The target is the RNA-binding protein EDD69_11650, or possibly one domain of it.

Target sequence: MSYEKVSQAEKIVVGTKQTVRALKEGKVQEVVVAEDADPAIVDKVISLANENNIPVLKVDSMKKLGKVCGIQVGAATVGIIR

Starting minibinder: SKIFHFLVEDNNDPDDFMEVFVAVDKEKGTANVVFFLDDGTIHTVTIPLQDREEEYIEEIKRIARERFGLDNVTVRLLSVTED

Co-folded model of the target and the binder:
């Protein structure tokens, strides 16, 4: 389950811009995006991950994704770092 | 509980953006304004509850200008999440 991959990862970045930067630096193993996030925030990171042959995993809730990252509010995008 | 997800965009550079979440705490009468910063850290500012979405936008603009030096931004609401 993709939430479990995030919670068990040794190193993550949280946030869409942070994940895009990590993708450009070649540091990302997998990208996780929340399906309830607005396309305006996630479409660019999805496109960049695909261009770099990085798997994009989907979860259903920004609130739950934030929770597994230890963030009270939420997260639209998380990058699992190599 | 109610969580707003905003996008802060630099009007001069569309690739220069920042995510902001606002988490409402009705019991405390406050809202936590949570900024996802470029360095990977999270900056939280607690403000009183606001009545309207536009008041949260005004507070986000003020904090972005005062704390981060971003004085020419557009703030728009991406989504609202409720339980």
């Amino acid at each position: 389950m993709s939430y479990e991959k995030v919670s068990q990862a040794e190193k993550i970045v949280v946030g869409t811009k942070q994940t895009v930067r990590a993708l450009k630096e070649g540091k990302v193993q997998e990208v996780v995006v929340a399906e309830d996030a607005d396309p305006a925030i996630v479409d660019k990171v999805i496109s960049l991950a695909n261009e770099n042959n990085i798997p994009v995993l989907k979860v259903d809730s920004m609130k739950k994704l934030g929770k597994v990252c230890g963030i009270q509010v939420g997260a639209a995008t998380v990058g699992i770092i190599r | 509980s109610k969580i707003f997800h905003f996008l802060v965009e630099d009007n001069n550079d569309p690739d220069d953006f920042m995510e902001v979440f606002v988490a409402v705490d009705k019991e405390k009468g406050t809202a936590n304004v949570v900024f996802f910063l470029d360095d990977g850290t999270i900056h939280t500012v607690t403000i009183p509850l606001q009545d309207r979405e536009e008041e949260y936008i005004e507070e986000i603009k003020r904090i972005a200008r005062e704390r981060f030096g971003l004085d020419n931004v557009t703030v728009r609401l991406l989504s609202v999440t409720e339980d």

All structures and binding outcomes here are computed predictions, with no affinity measurements behind them.

## Step 1: D16L+L78V

With D16L+L78V, the modelled interface deteriorates relative to the starting design. Binder D16, in a loop, forms a salt bridge with target K17, whereas an uncharged leucine only grazes that lysine. On the fifth strand, the smaller V78 still lies against target D38 and I41. Elsewhere, binder F17 loses its backbone hydrogen bond to K17, and binder H5 leaves target M62. The missing charge pair is a plausible cause, but the swaps are not tested separately. The starting design remains the current lead.

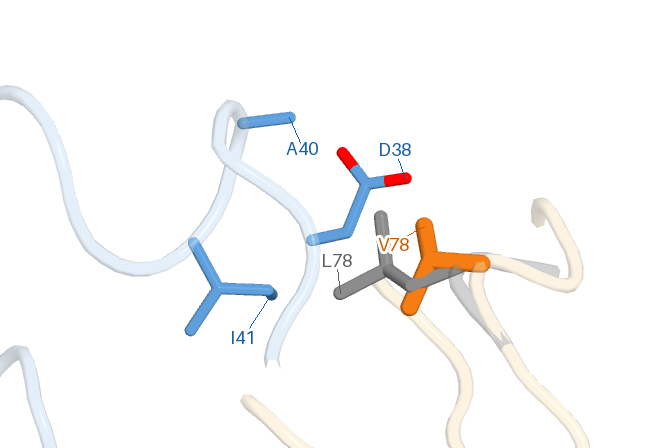
L78V beside target D38, A40 and I41, with the old side chain gray, the new one orange and the target's residues blue. Throughout, dashed lines are the polar contacts of just the one model drawn; the text follows the consensus of the predictions, so the two can differ.

## Step 2: L37F+L78I

L37F+L78I is predicted to bind far worse. Binder residue 37, on the third strand, keeps its backbone hydrogen bond to target Q18, and I78 meets target D38 and I41 as leucine does. The changes lie nearby: binder H5 loses target M62, E19 loses target I41, and F36 trades target G15 for V73. The new shapes may shift the binder's sheet, though the contacts do not reveal which swap is responsible. Neither is kept.

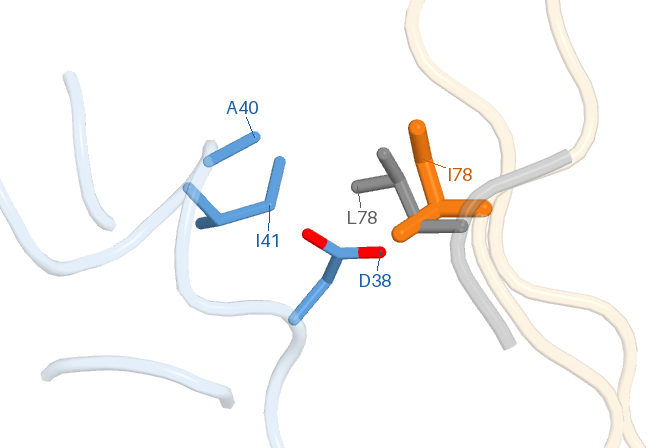
L78I with target D38, A40 and I41.

## Step 3: A23G

The calculation favors A23G. This position on the binder's second strand makes only glancing contact with target V73, as either alanine or glycine. Around it, binder E19 gains packing against target T16 and N32 reaches target Q72, while binder D38 stops packing against target K17. Removing a methyl group may let the sheet settle differently on the target, so the benefit is probably indirect. This variant becomes the current lead.

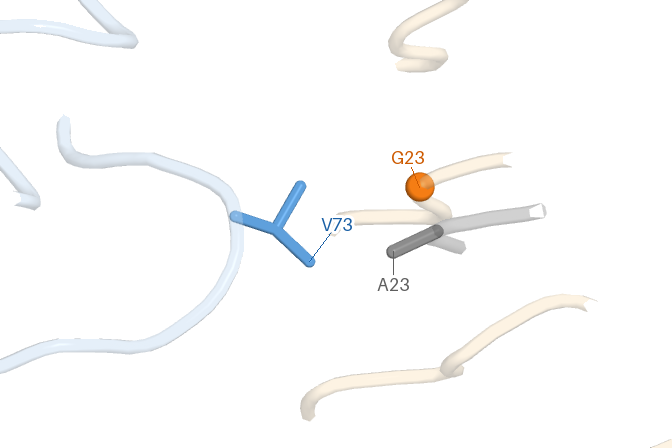
A23G near target V73.

## Step 4: I3Q

I3Q leaves predicted binding about the same. On the binder's first strand, glutamine preserves isoleucine's packing against target K63 and V73, and its amide adds a hydrogen bond to the backbone of target G74. Binder S1 also bonds to K63. However, the contacts of binder E19 and N32 gained in step 3 disappear, which may offset these additions. The current lead keeps I3.

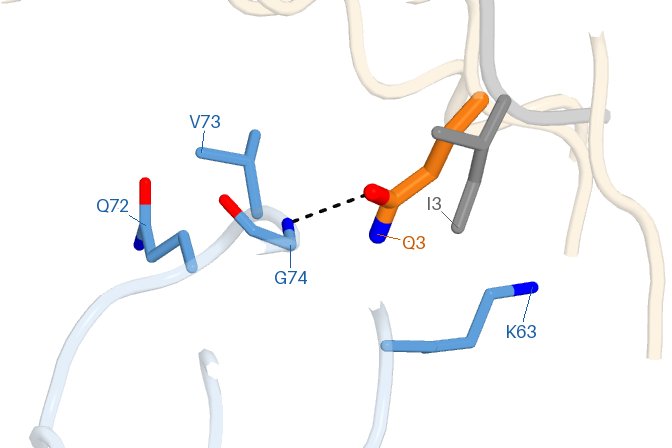
I3Q among target K63, Q72, V73 and G74.

## Step 5: D15E

The calculation is indifferent to D15E. Binder D15 sits in a loop with no lasting target contact, and the longer glutamate merely brushes target K17. An acid near a lysine seems to offer little unless the charges actually pair. The swap is not adopted.

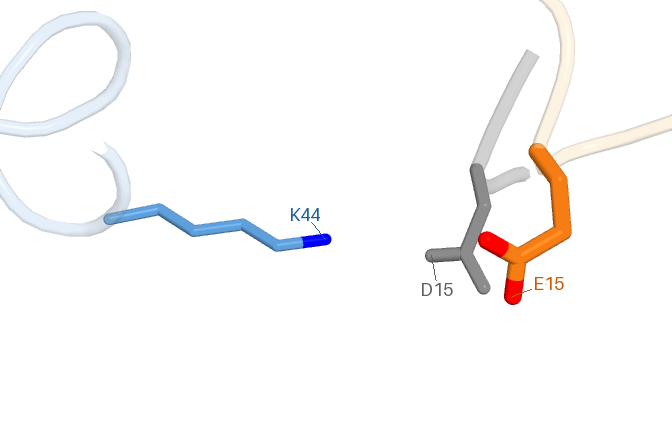
D15E with target K44.

## Step 6: F21M+P48L

F21M+P48L is disfavored by the calculation. Binder F21, on the second strand, lays its ring against target M62, V73, G74 and A75. Methionine gives up M62 and reaches target A76 instead, while binder F36 loses target G15. A flexible chain may fill this site less well than a flat ring. Position 48 has no stable target contact in either form, but replacing its proline could affect the binder's fourth strand, so the cause remains uncertain. Both swaps are dropped.

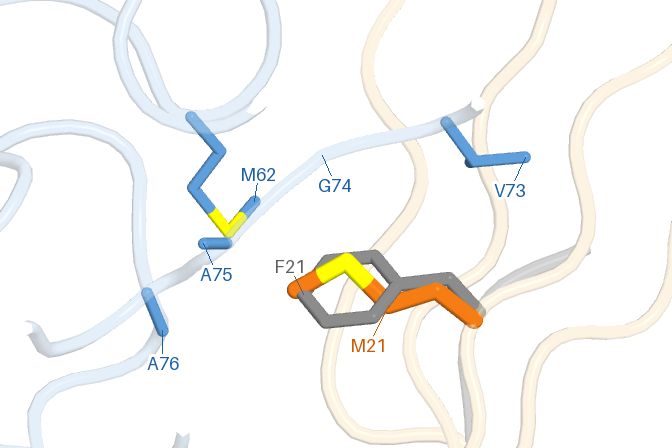
F21M against target M62 and the stretch from V73 to A76.

## Step 7: D83K

D83K is predicted to bind worse. The binder's terminal aspartate packs against target K63 and forms a salt bridge with it. Lysine still makes contact, but places a positive charge beside another positive charge. Binder N32 also loses target Q72. Turning attraction into repulsion is the likely cost, and D83 stays.

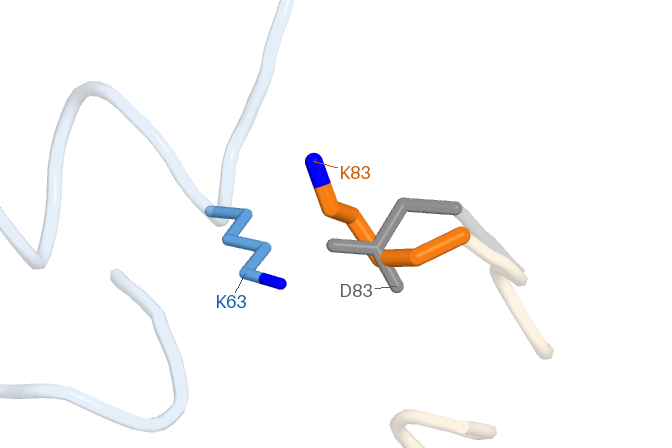
D83K next to target K63.

## Step 8: F21Y+V34M

After F21Y+V34M, the modelled interface deteriorates sharply. Binder Y21 keeps target V73, G74 and A75 and hydrogen-bonds to the backbone of A76, but loses M62. On the third strand, binder V34 touches target Q72 and V73, whereas methionine retains only V73. Binder H5, E19 and N32 also lose packing against target M62, T16 and Q72, respectively. Enlarging both side chains may crowd the interface, but this step cannot apportion the loss. The current lead stands.

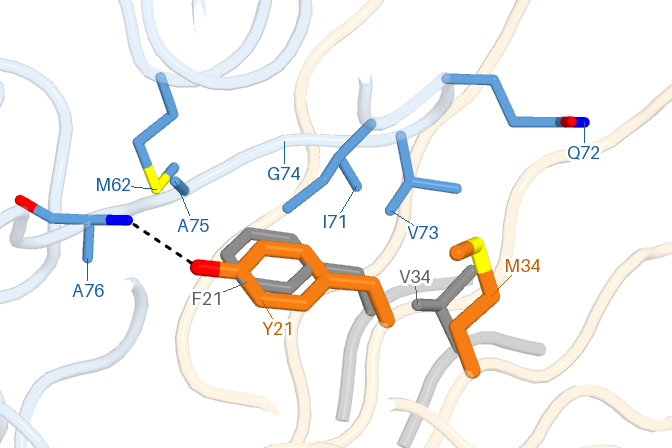
F21Y+V34M with target M62 and the loop from I71 to A76.

## Step 9: L37M

L37M makes no appreciable difference to predicted binding. Binder residue 37 hydrogen-bonds to target Q18 through its backbone, which methionine supplies just as leucine does. This probably explains why a side chain of similar size is tolerated. L37 is retained.

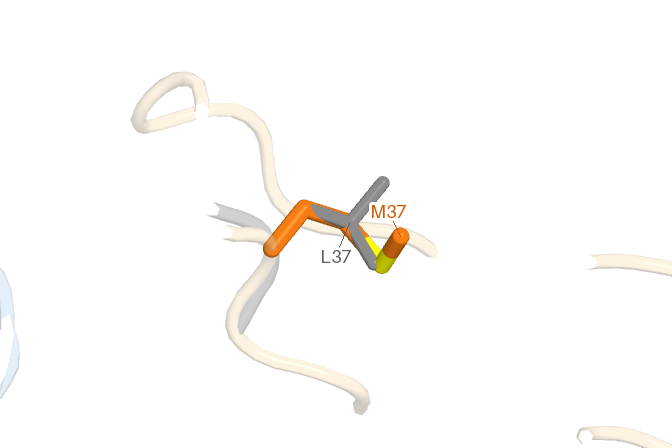
L37M, with no target residue close enough to be drawn.

## Step 10: F21I

The calculation strongly disfavors F21I. Isoleucine keeps target V73 and A75 but loses M62 and G74. Binder I3, N32 and F36 also lose packing against target V73, Q72 and G15, respectively, although binder S1 and D38 pick up contacts with target K63 and K17. Because this swap is made alone, it shows that hydrophobicity is not enough here: a short, branched side chain apparently cannot cover the surface that a ring does. F21 stays.

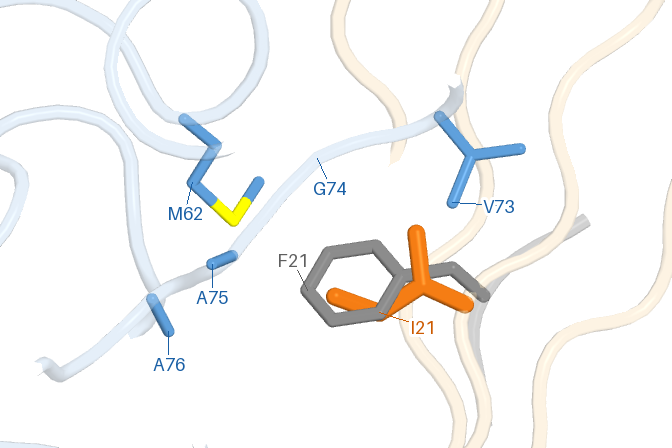
F21I facing target M62, V73, G74, A75 and A76.

## Step 11: D16P+F21Q

D16P+F21Q is predicted to bind far worse. The calculation finds no reliable placement for the binder, so new contacts cannot be described. Proline removes the acid that pairs with target K17 and constrains the binder's loop, while glutamine puts a polar amide where the ring met target M62 and V73. Either could contribute, and both are discarded.

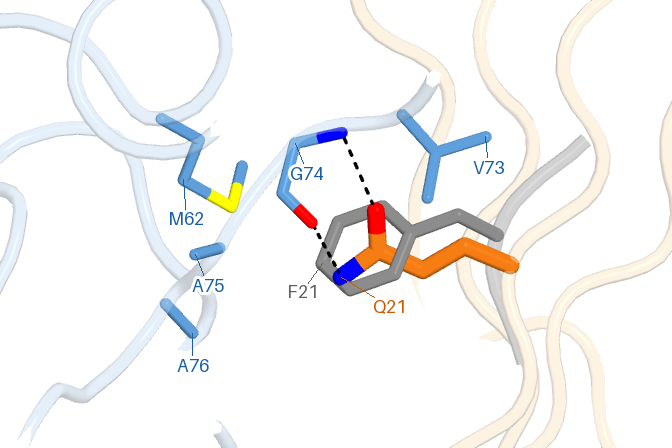
F21Q with target M62 and residues V73 to A76.

## Step 12: F36T

With F36T, the modelled interface deteriorates. Binder F36 extends from the third strand to target V14, G15 and I71, whereas the small, polar threonine only skims target V14 and Q18. Binder D38 regains packing against target K17, but E19 loses its packing against target T16. The ring's broad nonpolar contact is probably what is missed, and the current lead keeps it.

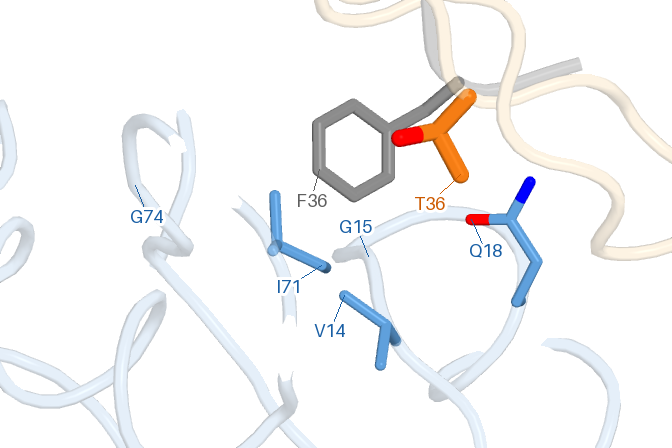
F36T near target V14, G15, Q18, I71 and G74.

## Step 13: D16S+E19Y

D16S+E19Y is heavily disfavored by the calculation, and the binder's position becomes too uncertain to read contacts from. In the current lead, E19 on the second strand hydrogen-bonds to both the side chain and backbone of target T16, and packs against T16 and I41. A bulky tyrosine is unlikely to reproduce that arrangement, and serine at binder position 16 cannot form the salt bridge to target K17. Their separate effects are unknown, and neither is kept.

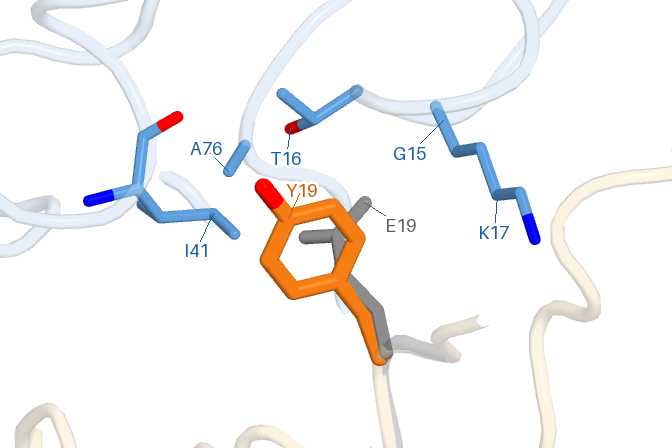
E19Y laid onto the earlier design's pose, with target G15, T16, K17, I41 and A76.

## Step 14: I3Q+T81L

With I3Q+T81L, the modelled interface improves. Binder Q3 again bonds to the backbone of target G74 while packing against K63 and V73. On the fifth strand, binder T81 touches target D36, but leucine instead lies against target M62 and K63, whose long side chains offer nonpolar surface. Binder S1 gains a backbone hydrogen bond to K63, and binder F36 and D38 gain packing against target V73 and K17, while E19 loses packing against target T16.

Since I3Q alone was neutral in step 4, the gain probably comes from T81L, by itself or in cooperation with Q3. Both swaps join G23 in the current lead.

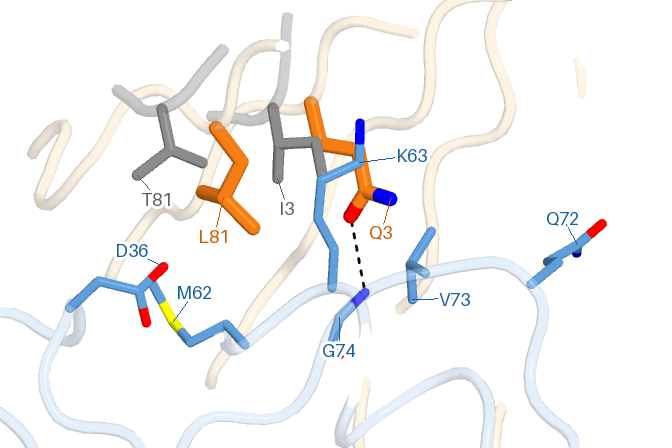
I3Q+T81L with target D36, M62, K63, Q72, V73 and G74.

## Step 15: F17L

F17L is predicted to bind worse. Binder F17, on the second strand, packs against target K17 and I41 and makes a backbone hydrogen bond to K17. Leucine keeps only a faint contact with the lysine. The backbone bond disappears too, suggesting that the ring helps hold the strand in position. F17 is retained.

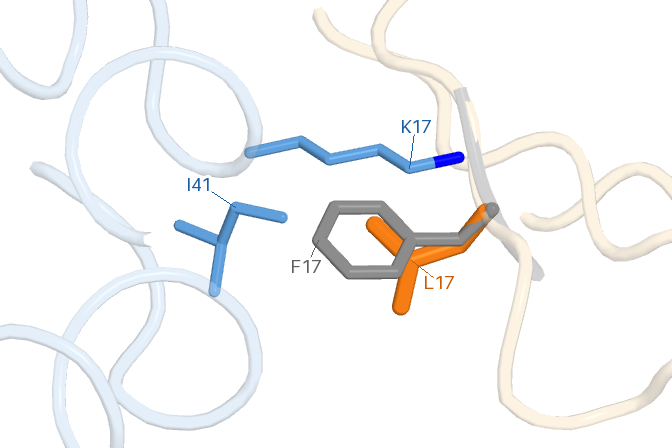
F17L beside target K17 and I41.

## Step 16: E19M+L78K

The calculation disfavors E19M+L78K by a wide margin and yields no dependable bound arrangement. Methionine lacks the carboxylate with which binder E19 bonds to target T16. Lysine at binder position 78 might seem suited to target D38, but it also brings a charge toward nonpolar target I41. Both failed replacements of E19 point to its importance, though each comes with a second swap. The current lead is unchanged.

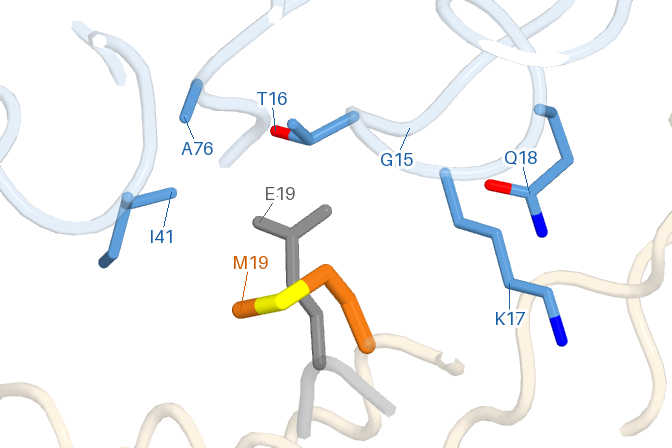
E19M with target G15, T16, K17, Q18, I41 and A76.

## Step 17: F21Y

F21Y on its own leaves predicted binding essentially level. Binder Y21 packs against target V73 and G74 and bonds to the backbone of A76, while giving up M62 and A75. Binder E19 loses its bond to the side chain of target T16. Tyrosine may be tolerated because it preserves the flat ring. This casts suspicion on V34M in step 8, although the binder now also carries Q3 and L81, which could help accommodate tyrosine. F21 stays.

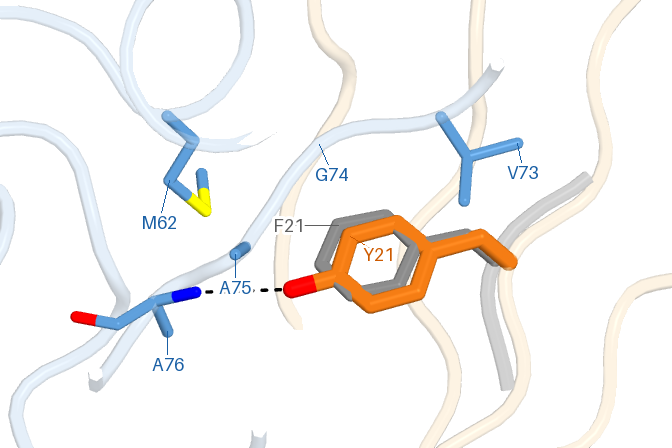
F21Y alongside target M62, V73, G74, A75 and A76.

## Step 18: T41S+R67E

T41S+R67E is neither favored nor disfavored by the calculation. Binder residue 41 lies on the fourth strand and residue 67 in a helix, and neither holds a target contact before or after. That probably explains why even a charge reversal has little effect. Neither swap is carried forward.

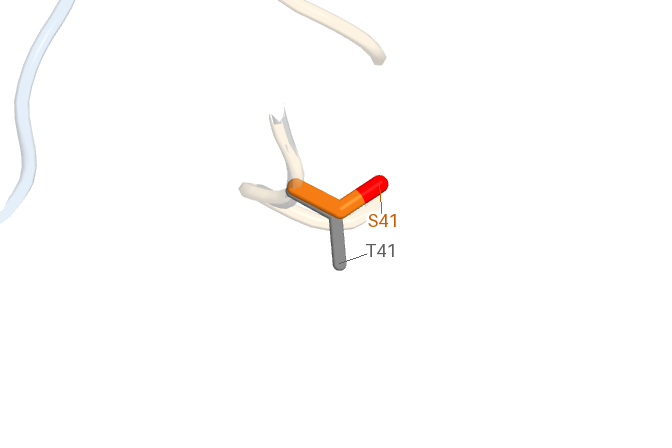
T41S, with no target residue near enough to be shown.

## What the predictions favor

The best design overall is the one from step 14, carrying I3Q+A23G+T81L. It is predicted to bind better than the starting design, and its interface is modelled with confidence.

Final sequence: SKQFHFLVEDNNDPDDFMEVFVGVDKEKGTANVVFFLDDGTIHTVTIPLQDREEEYIEEIKRIARERFGLDNVTVRLLSVLED

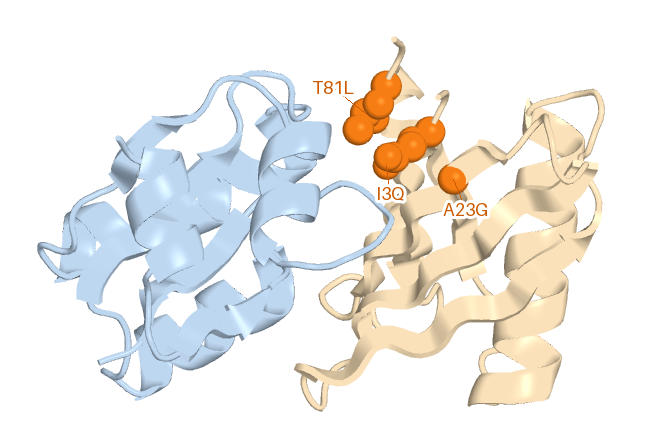
The final complex, with the target pale blue, the binder pale orange and the side chains that differ from the start shown as orange spheres.

The predictions favor a binder sheet that presents aromatic rings at position 17 for target K17 and I41, at 21 for target M62 and V73 to A75, and at 36 for target V14 and G15. Phenylalanine serves at each, and tyrosine is tolerated at 21 in the final design. Glycine is favored over alanine at binder position 23, and leucine at 81 covers target M62 and K63, in company with Q3. Binder V34 and L78 supply further packing, and no variant replacing them is favored.

Around this packing, the preferred designs keep binder E19 for hydrogen bonds to target T16, binder D16 and D38 for salt bridges to target K17, and binder D83 for target K63. The evidence is most direct for D83, since D16 and E19 change only in pairs and D38 is never swapped.

The calculation argues against shrinking the aromatic side chains or placing a positive charge beside target K63 and, less certainly, against removing the acids at binder positions 16 and 19. Conservative swaps at binder positions 15 and 37, and the tested changes at 41 and 67 away from the interface, bring no predicted gain.